Side-chain replacements in a nanobody designed against ribonuclease VapC

The target was ribonuclease VapC from Streptomycetaceae, and the sequence used may represent a single domain of the protein. The binding site was largely helical, with contributions from nearby loops.

Target sequence: MIYLLDTNVVSEITTRPKPAPAVVAWARSVPSTGLYLSVITIAEIEAGIAATPDLVRRAVFERALESIRVDYSDRIAAVGEQEALAYLALHRKLKSTGTSIDPPDALIAATALANGWTLVSRNVKHLARTGALLLNPWEYEG

Starting nanobody (VHH) sequence: QVQLVESGGGLVQAGGSLRLSCAASGSVSSKDPMGWYRQAPGKQRELVAAILSPDETVYADSVKGRFTLSRDNAKNTVYLQMNSLKPEDTAVYYCNVFRLISYWGQGTQVTVSS

Predicted complex (target, then binder):
């Protein structure tokens, strides 16, 4: 089983000083070989680091991101041809139903759709219209 | 799995010193970044100090010059030497390992009386 972590899950388990216990318990219940990240999530985290004015906090976040890049170098999903095709198909579907999803979220959902992976997110209600398989780790019961 | 055990907390008068220890066990490497956070009553948990690499240690402004963080790689243990303690340093101190899934200890209470 492969789980694609969206950005809010990664932020919760990596840098939040007091992460939700359910999310942490879920993340620890999955073998590390089953945890994948999108290249879009890496970019969003880098943008958040660049916007952090506290130099000490920024340095901590930069080191955390570098550790992820090293440890998960083979599990960062790119946006290749199949992901791009899935994204455009998803965009057409959402447009036809009047649904709006920000491009970063739509690209991450398209990545899950293209690969048949489960998208792990807090925003399952918002993402439900994508047709991706969804899991909300804040609702994990052990 | 990783376990972190903090020790060395206690009650001390203002101007005094304490040394906190955090022993890491399990799958922690001497290259994993480690640090200390604290949480005072009614406040959010805040960074105190972290060893990010062998050449980079960072401190919160409120503790610079008073606290020193060091690491014993042979024991996978970090030490926080806290000098010139103030009542404002009163908090539960938590050890942390920085990874995709961060690990935290149970905390050790430090109380500084005036």
């Amino acid at each position: 089983m492969i789980y694609l972590l969206d950005t809010n899950v990664v932020s919760e388990i990596t840098t939040r000083p007091k992460p939700a216990p359910a999310v942490v318990a879920w993340a620890r219940s999955v073998p590390s070989t089953g945890l994948y990240l999108s290249v879009i999530t890496i970019a969003e985290i880098e943008a958040g680091i660049a916007a952090t004015p506290d130099l000490v906090r920024r340095a901590v976040f930069e080191r955390a991101l570098e550790s992820i890049r090293v440890d998960y170098s083979d599990r960062i999903a790119a946006v290749g041809e199949q992901e791009a095709l899935a994204y455009l198909a998803l965009h057409r579907k959402l447009k036809s139903t009047g649904t709006s999803i920000d491009p970063p979220d739509a690209l991450i959902a398209a990545t899950a759709l293209a690969n048949g992976w489960t998208l792990v997110s807090r925003n399952v209600k918002h993402l439900a219209r994508t047709g991706a398989l969804l899991l909300n780790p804040w609702e994990y019961e052990g | 799995q990783v376990q972190l055990v903090e020790s060395g907390g206690g009650l001390v008068q203002a101007g005094g010193s304490l040394r906190l220890s955090c022993a890491a066990s399990g799958s922690v490497s001497s290259k994993d970044p480690m640090g200390w956070y604290r949480q005072a009553p009614g406040k959010q948990r805040e960074l105190v100090a972290a060893i990010l690499s062998p050449d980079e240690t960072v401190y919160a402004d409120s503790v610079k010059g008073r606290f020193t963080l060091s690491r014993d790689n042979a024991k996978n243990t970090v030490y926080l030497q806290m000098n010139s303690l103030k009542p404002e340093d009163t908090a539960v101190y938590y050890c942390n390992v920085f990874r995709l899934i961060s690990y935290w200890g149970q905390g050790t209470q430090v109380t500084v009386s005036s």

All structures and effects on binding described here were computed, not measured. Residues are numbered sequentially along each chain, not by an antibody scheme.

In the starting model, the binder's CDR3 loop lay against a region that included target Val10, Ile13, Thr14, Ala27, Arg28, Leu37, Ile68 and Tyr72. CDR1 and CDR2 met the helical stretch from target Val56 to Arg63, and the binder's framework touched target Pro17. Each trial made one replacement in the running best, which at first was the starting design.

1. Within the binder, the Thr57 to Ser change increased predicted affinity for the target. This CDR2 residue had no steady contact with the target before or after. Serine keeps threonine's hydroxyl and lacks its methyl group, but the contacts did not explain why that helped. Ser57 was carried forward.

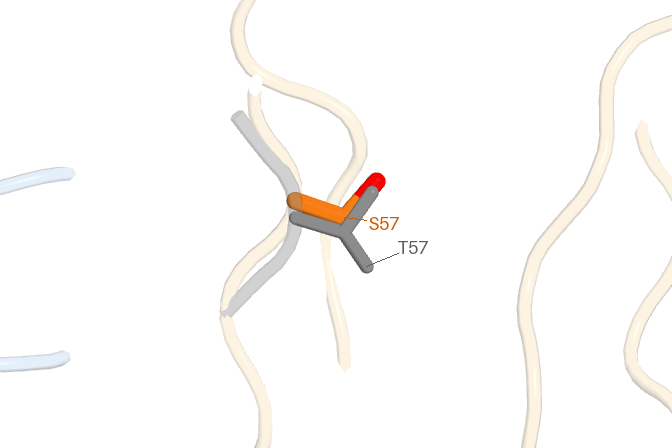
Binder Thr57 to Ser, with the old side chain gray and the new one orange; target residues, blue in close-ups, are too distant to be drawn here. In every panel, a dashed line is a polar contact in that particular model; only those that persist from model to model count as bonds in the text.

2. With Ile101 to Phe, the binder was predicted to bind the target far less avidly. In CDR3, Ile101 had rested against target Ala27 and Arg28, whereas the variant could not be placed on the target with confidence. A rigid aromatic ring was probably too bulky for the space beside that helix. Ile101 stayed.

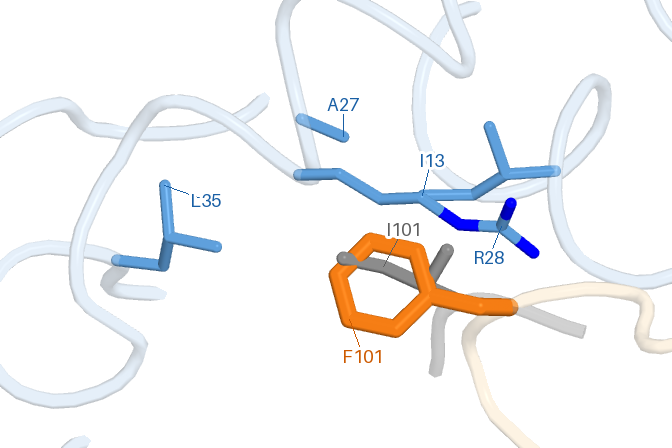
Binder Ile101 to Phe, with target Ile13, Ala27, Arg28 and Leu35.

3. The Ser102 to Gln variant's computed affinity stayed about level with the running best. In CDR3, Ser102 had hydrogen-bonded through its backbone to target Arg28 and the backbone of Ile13, and through its side chain to the backbone of Thr14. Glutamine kept these bonds, reached the backbone of target Arg16 and leaned on Thr14, while binder Leu47 gained contact with target Val60. The added contacts brought no clear benefit, perhaps because ordering a long, flexible side chain has a cost. Ser102 was retained.

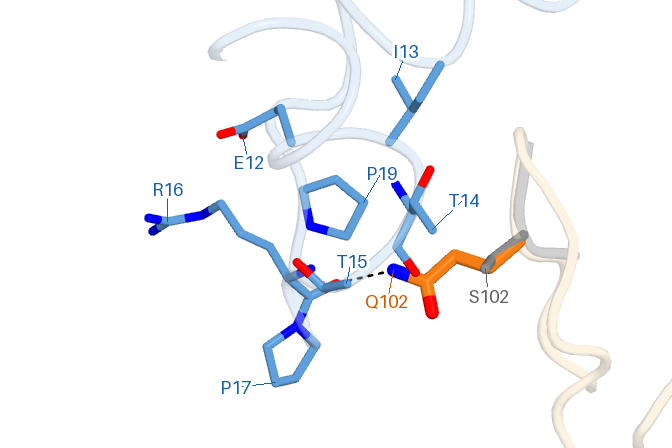
Binder Ser102 to Gln, with target Glu12 through Pro17 and Pro19.

4. Changing binder Ile101 to Gln sharply decreased predicted affinity. Where isoleucine had made nonpolar contact with target Ala27 and Arg28, glutamine gave no reliable bound arrangement. An amide needs hydrogen-bond partners to replace the water it sheds on burial, and this spot may have offered none. The running best was unchanged.

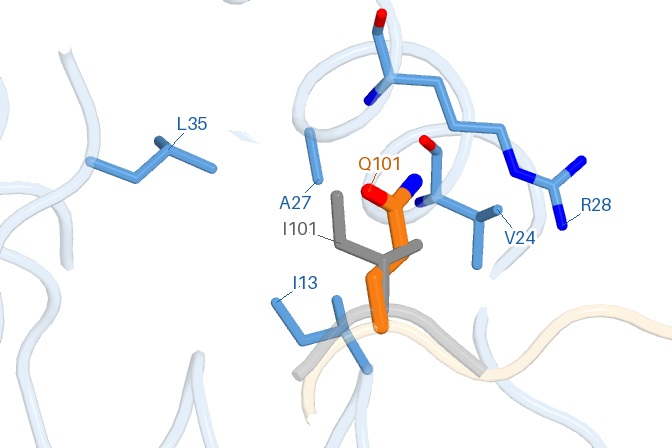
Binder Ile101 to Gln, laid onto the earlier design's pose, with target Ile13, Val24, Ala27, Arg28 and Leu35.

5. With Ser102 to Thr, the binder was expected to bind more avidly. Threonine preserved the hydrogen bonds to the backbones of target Ile13 and Thr14 and added packing against Thr14, although the bond to Arg28 was not seen in this model. Binder Phe98 also gained contact with target Ala64. Glutamine had touched Thr14 without benefit, so threonine's advantage may have come from a compact, branched shape that held its hydroxyl in position. Thr102 was carried forward.

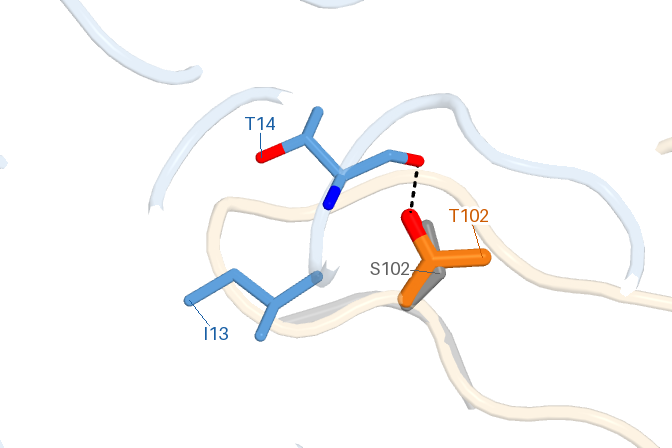
Binder Ser102 to Thr, with target Ile13 and Thr14.

6. The Pro33 to Ile variant's predicted affinity rose above the running best. Proline, in CDR1, had touched target Arg63, and isoleucine extended that contact to Ala64. Binder Asp32 also ceased to lie close to the similarly charged target Asp71. Better nonpolar coverage of the helix and relief of that repulsion could both have contributed. Ile33 was carried forward.

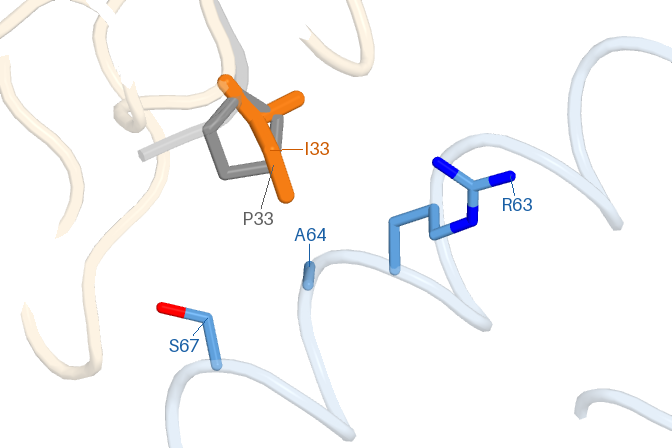
Binder Pro33 to Ile, with target Arg63, Ala64 and Ser67.

7. Within the binder, the Leu52 to Ser change greatly decreased modelled affinity. From CDR2, leucine had covered target Ala59, Val60 and Arg63, and without it no trustworthy complex emerged. Alanine, valine and the hydrocarbon stem of arginine can form a nonpolar surface, which a small, polar serine was probably unable to cover. Leu52 stayed.

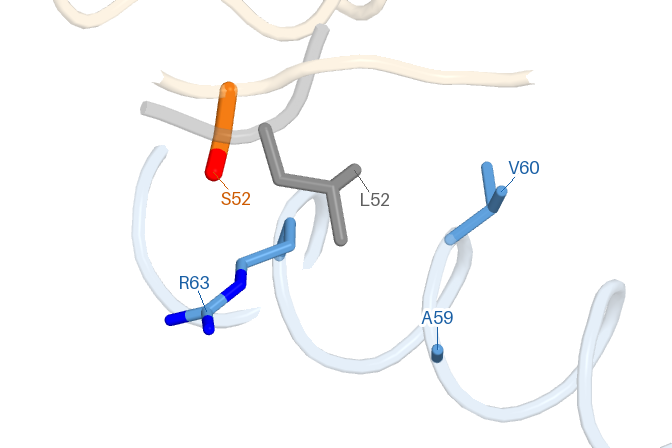
Binder Leu52 to Ser, with target Ala59, Val60 and Arg63.

8. With Leu100 to Ile, the binder was predicted to hold the target less tightly. In the running best, this CDR3 leucine sat among target Val10, Ile13, Leu37 and Tyr72. Isoleucine kept the backbone hydrogen bonds to Thr14 and the contacts with Leu37 and Tyr72, but exchanged Val10 and Ile13 for Ile68. Since the two side chains are isomers, shape was the likely cause: leucine branches farther from the backbone and seemed to fit this pocket better. Leu100 was retained.

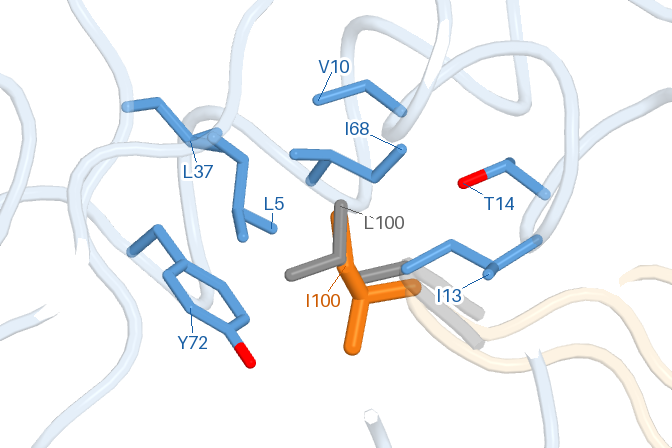
Binder Leu100 to Ile, with target Leu5, Val10, Ile13, Thr14, Leu37, Ile68 and Tyr72.

9. The Leu52 to Lys variant's computed affinity sank far below the running best. Leucine had lain across target Ala59, Val60 and Arg63, but with lysine the binder's placement became uncertain. Lysine has a long hydrocarbon segment, yet it would also bring a positive charge near target Arg63. Together with the serine result, this suggested a need for uncharged, nonpolar bulk. The replacement was dropped.

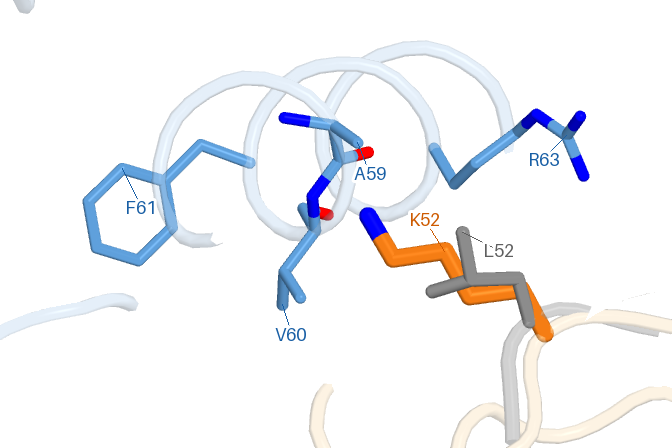
Binder Leu52 to Lys, laid onto the earlier design's pose, with target Ala59, Val60, Phe61 and Arg63.

10. Changing binder Ile101 to Val did not appreciably alter predicted affinity. Valine maintained the contacts with target Ala27 and Arg28, touched Ile13, and hydrogen-bonded through its backbone to Arg28. Set beside phenylalanine and glutamine, it suggested that this position suited a compact aliphatic side chain, with one carbon fewer mattering little. The running best kept Ile101.

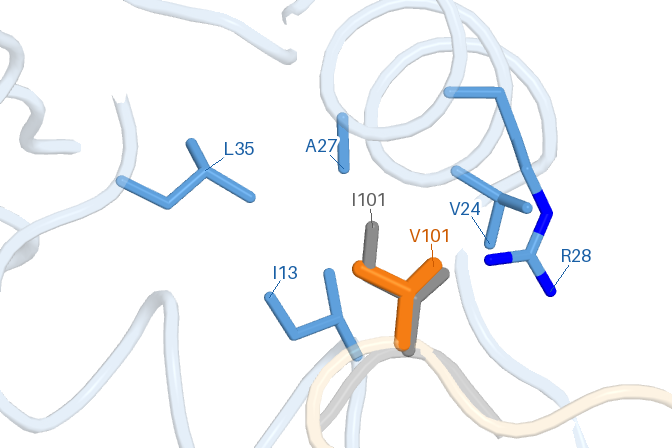
Binder Ile101 to Val, with target Ile13, Val24, Ala27, Arg28 and Leu35.

11. With Leu100 to Gly, the binder was expected to bind much less avidly. The packing against target Val10, Ile13, Leu37 and Tyr72 vanished, and the residue's backbone bonded to Asp71 and Tyr72 in place of Thr14. Binder Phe98 moved from target Val60 to Ser67 and Ile68, binder Leu47 left target Val56 and Arg57, and binder Arg45 picked up target Lys18. Such widespread shifts implied that leucine both filled the pocket and held the surrounding interface in register. Leu100 stayed.

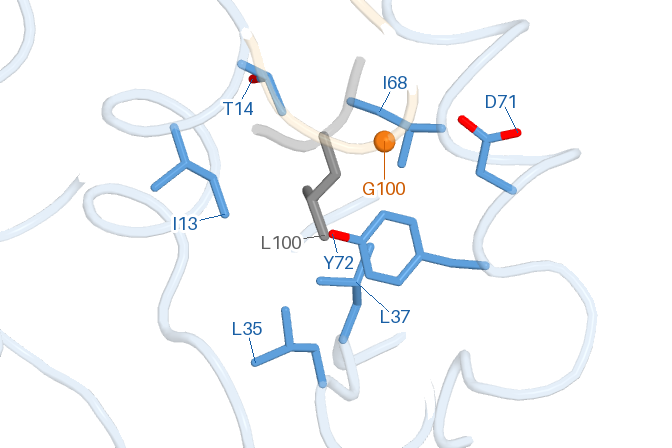
Binder Leu100 to Gly, with target Ile13, Thr14, Leu35, Leu37, Ile68, Asp71 and Tyr72.

12. The Thr102 to Lys variant's modelled affinity fell far below the running best. Lysine kept the backbone bonds to target Ile13 and Arg28 and still touched Thr14, but its side chain bonded to the backbone of Arg16 instead of Thr14. Binder Arg45 lost its hydrogen bond to target Pro17, and binder Phe98 lost contact with target Ala64. These losses, perhaps compounded by a positive charge near the target's arginines, offered a plausible explanation. Thr102 was retained.

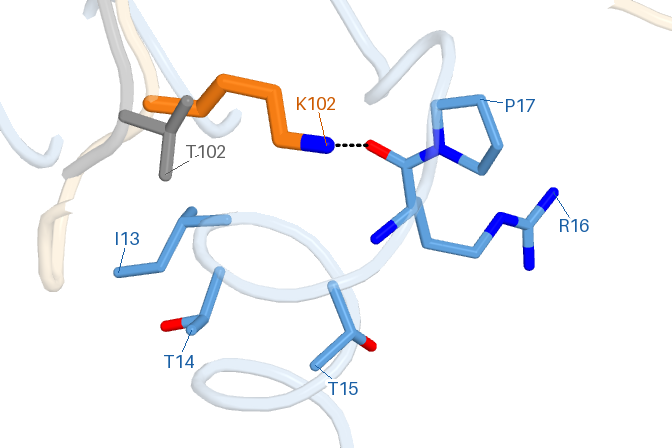
Binder Thr102 to Lys, with target Ile13, Thr14, Thr15, Arg16 and Pro17.

13. Within the binder, the Ile33 to Phe change greatly reduced predicted affinity. Isoleucine had fitted against target Arg63 and Ala64, whereas phenylalanine yielded no dependable model of the complex. Both are hydrophobic, so the ring probably exceeded the room available against the helix. Ile33 stayed.

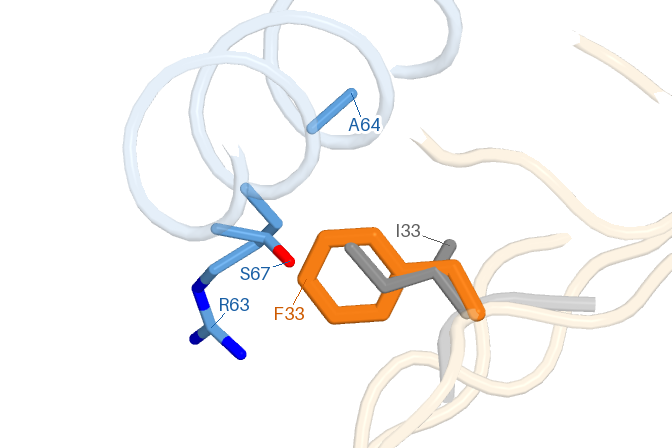
Binder Ile33 to Phe, laid onto the earlier design's pose, with target Arg63, Ala64 and Ser67.

14. With Arg99 to Val, the binder was predicted to bind less avidly. Either residue at this CDR3 position only grazed target Thr14 and Ile68, so direct contacts did not explain the decline. However, neighboring binder Leu100 lost its contact with target Ile13, hinting that position 99 influenced how the loop presented that leucine. Arg99 was kept.

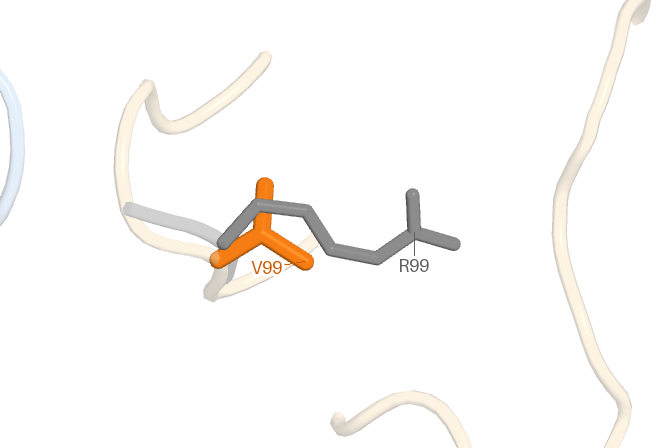
Binder Arg99 to Val, with no target residue near enough to be drawn.

15. The Thr102 to Ala variant's computed affinity dropped below the running best. The backbone bonds to target Ile13 and Arg28 survived, but both the side-chain hydrogen bond and the packing at Thr14 disappeared, and binder Phe98 again lost target Ala64. Serine, glutamine and threonine had all bonded to the Thr14 backbone, while alanine and lysine had not, which pointed to that bond as useful. Thr102 stayed.

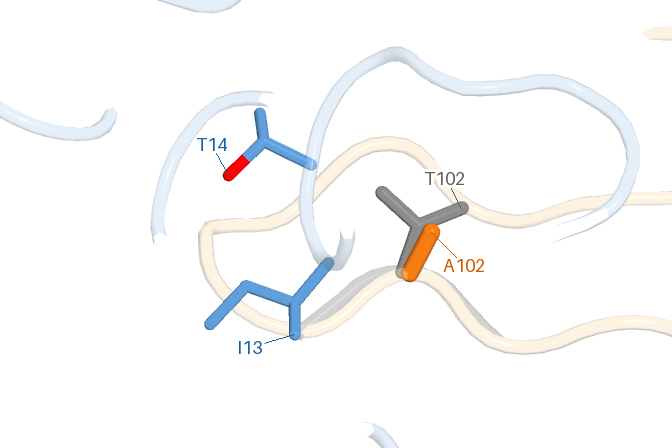
Binder Thr102 to Ala, with target Ile13 and Thr14.

16. Changing binder Ala50 to Ile steeply decreased predicted affinity. This CDR2 alanine had only brushed target Val60, and the variant had no convincing position on the target. A light contact need not mean that there is space to fill: isoleucine may have crowded the target helix or the binder's own neighboring side chains. Ala50 was retained.

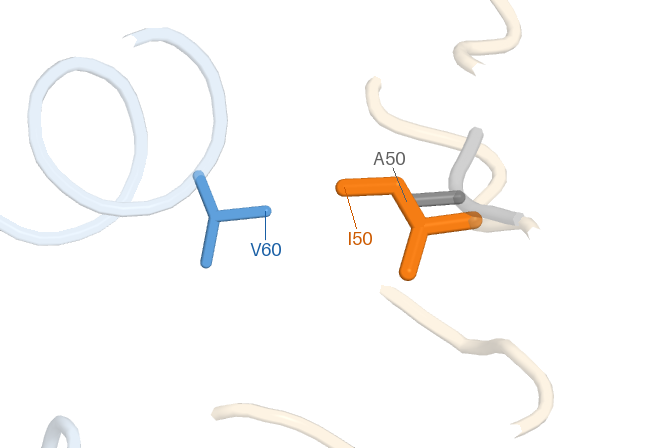
Binder Ala50 to Ile, with target Val60.

17. With Ile33 to Tyr, the binder was expected to bind far more weakly. Isoleucine's fit against target Arg63 and Ala64 gave way to a complex too uncertain to interpret. Tyrosine fared much as phenylalanine had despite its hydroxyl, supporting the inference that an aromatic ring was too large here. The running best was unchanged.

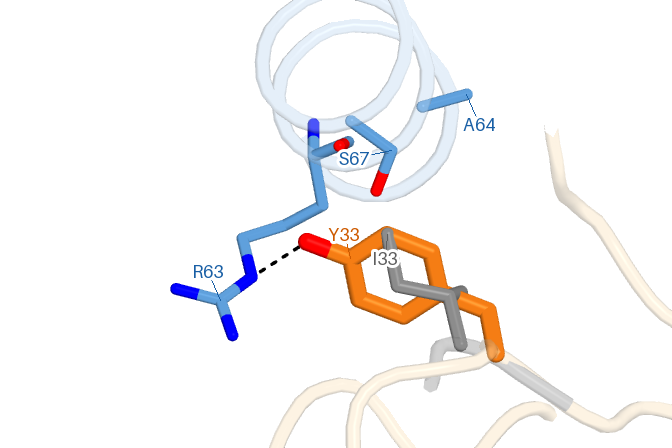
Binder Ile33 to Tyr, with target Arg63, Ala64 and Ser67.

18. The Phe98 to His variant's predicted affinity remained roughly level with the running best. In CDR3, phenylalanine had touched target Val60 and Ala64, while histidine touched Val60 and Phe61. A smaller, more polar ring was apparently tolerated, possibly because it still offered a flat face to Val60. Phe98 was kept.

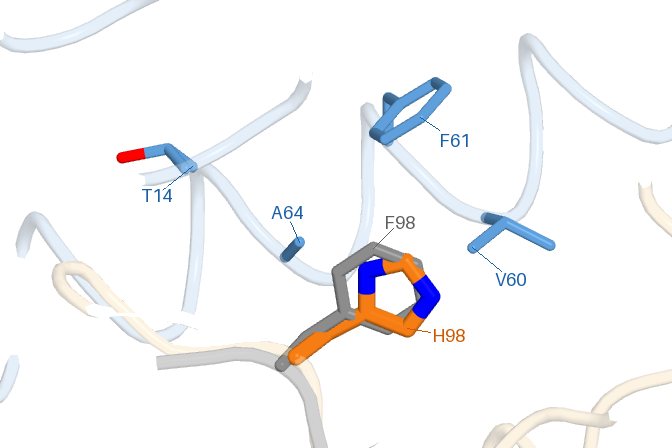
Binder Phe98 to His, with target Thr14, Val60, Phe61 and Ala64.

The best design overall was the one reached in trial 6, which combined Thr57 to Ser, Ser102 to Thr and Pro33 to Ile. Its predicted binding was far better than that of the starting design, and its interface was modelled with confidence.

Final sequence: QVQLVESGGGLVQAGGSLRLSCAASGSVSSKDIMGWYRQAPGKQRELVAAILSPDESVYADSVKGRFTLSRDNAKNTVYLQMNSLKPEDTAVYYCNVFRLITYWGQGTQVTVSS

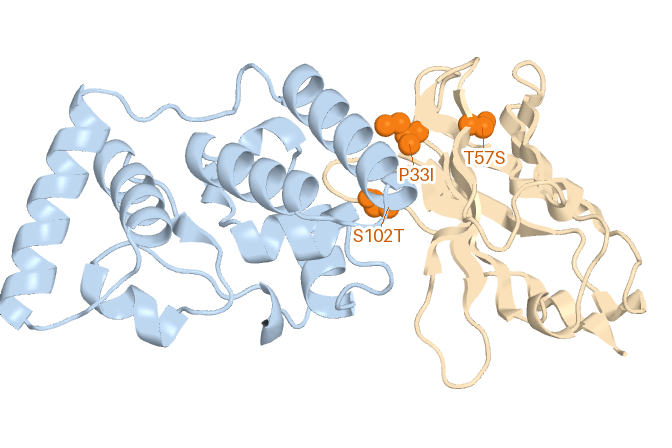
The whole final complex, with the target pale blue, the binder pale orange and the changed binder side chains Ile33, Ser57 and Thr102 as orange spheres.

Taken together, the predictions favored a binder anchored through CDR3. Leucine at 100 suited the pocket formed by target Val10, Ile13, Leu37 and Tyr72, and isoleucine or valine at 101 suited the surface of target Ala27 and Arg28. Binder position 102 did best with threonine, a compact, neutral residue able to hydrogen-bond to the backbone of target Thr14. Along the target helix from Ala59 to Ala64, the predictions favored aliphatic side chains of moderate size, binder Leu52 and Ile33, with a small alanine at 50 and either phenylalanine or histidine at 98. Binder Ser57 and Arg99 were preferred despite little or no direct contact.

In the final model, binder Tyr37, Arg45 and Trp104 also gathered around target Pro17, binder Leu47 and Val58 touched target Val56, binder Glu56 formed a salt bridge with target Arg63, and binder Tyr103 bonded to target Arg28. None of these was varied, so their importance remained untested. The predictions argued against aromatic rings at binder positions 33 and 101, added bulk at 50, polar side chains at 52 and 101, lysine at 52 or 102, valine at 99, loss of the side-chain hydrogen bond from 102 to target Thr14, and reshaping or removing the leucine at 100.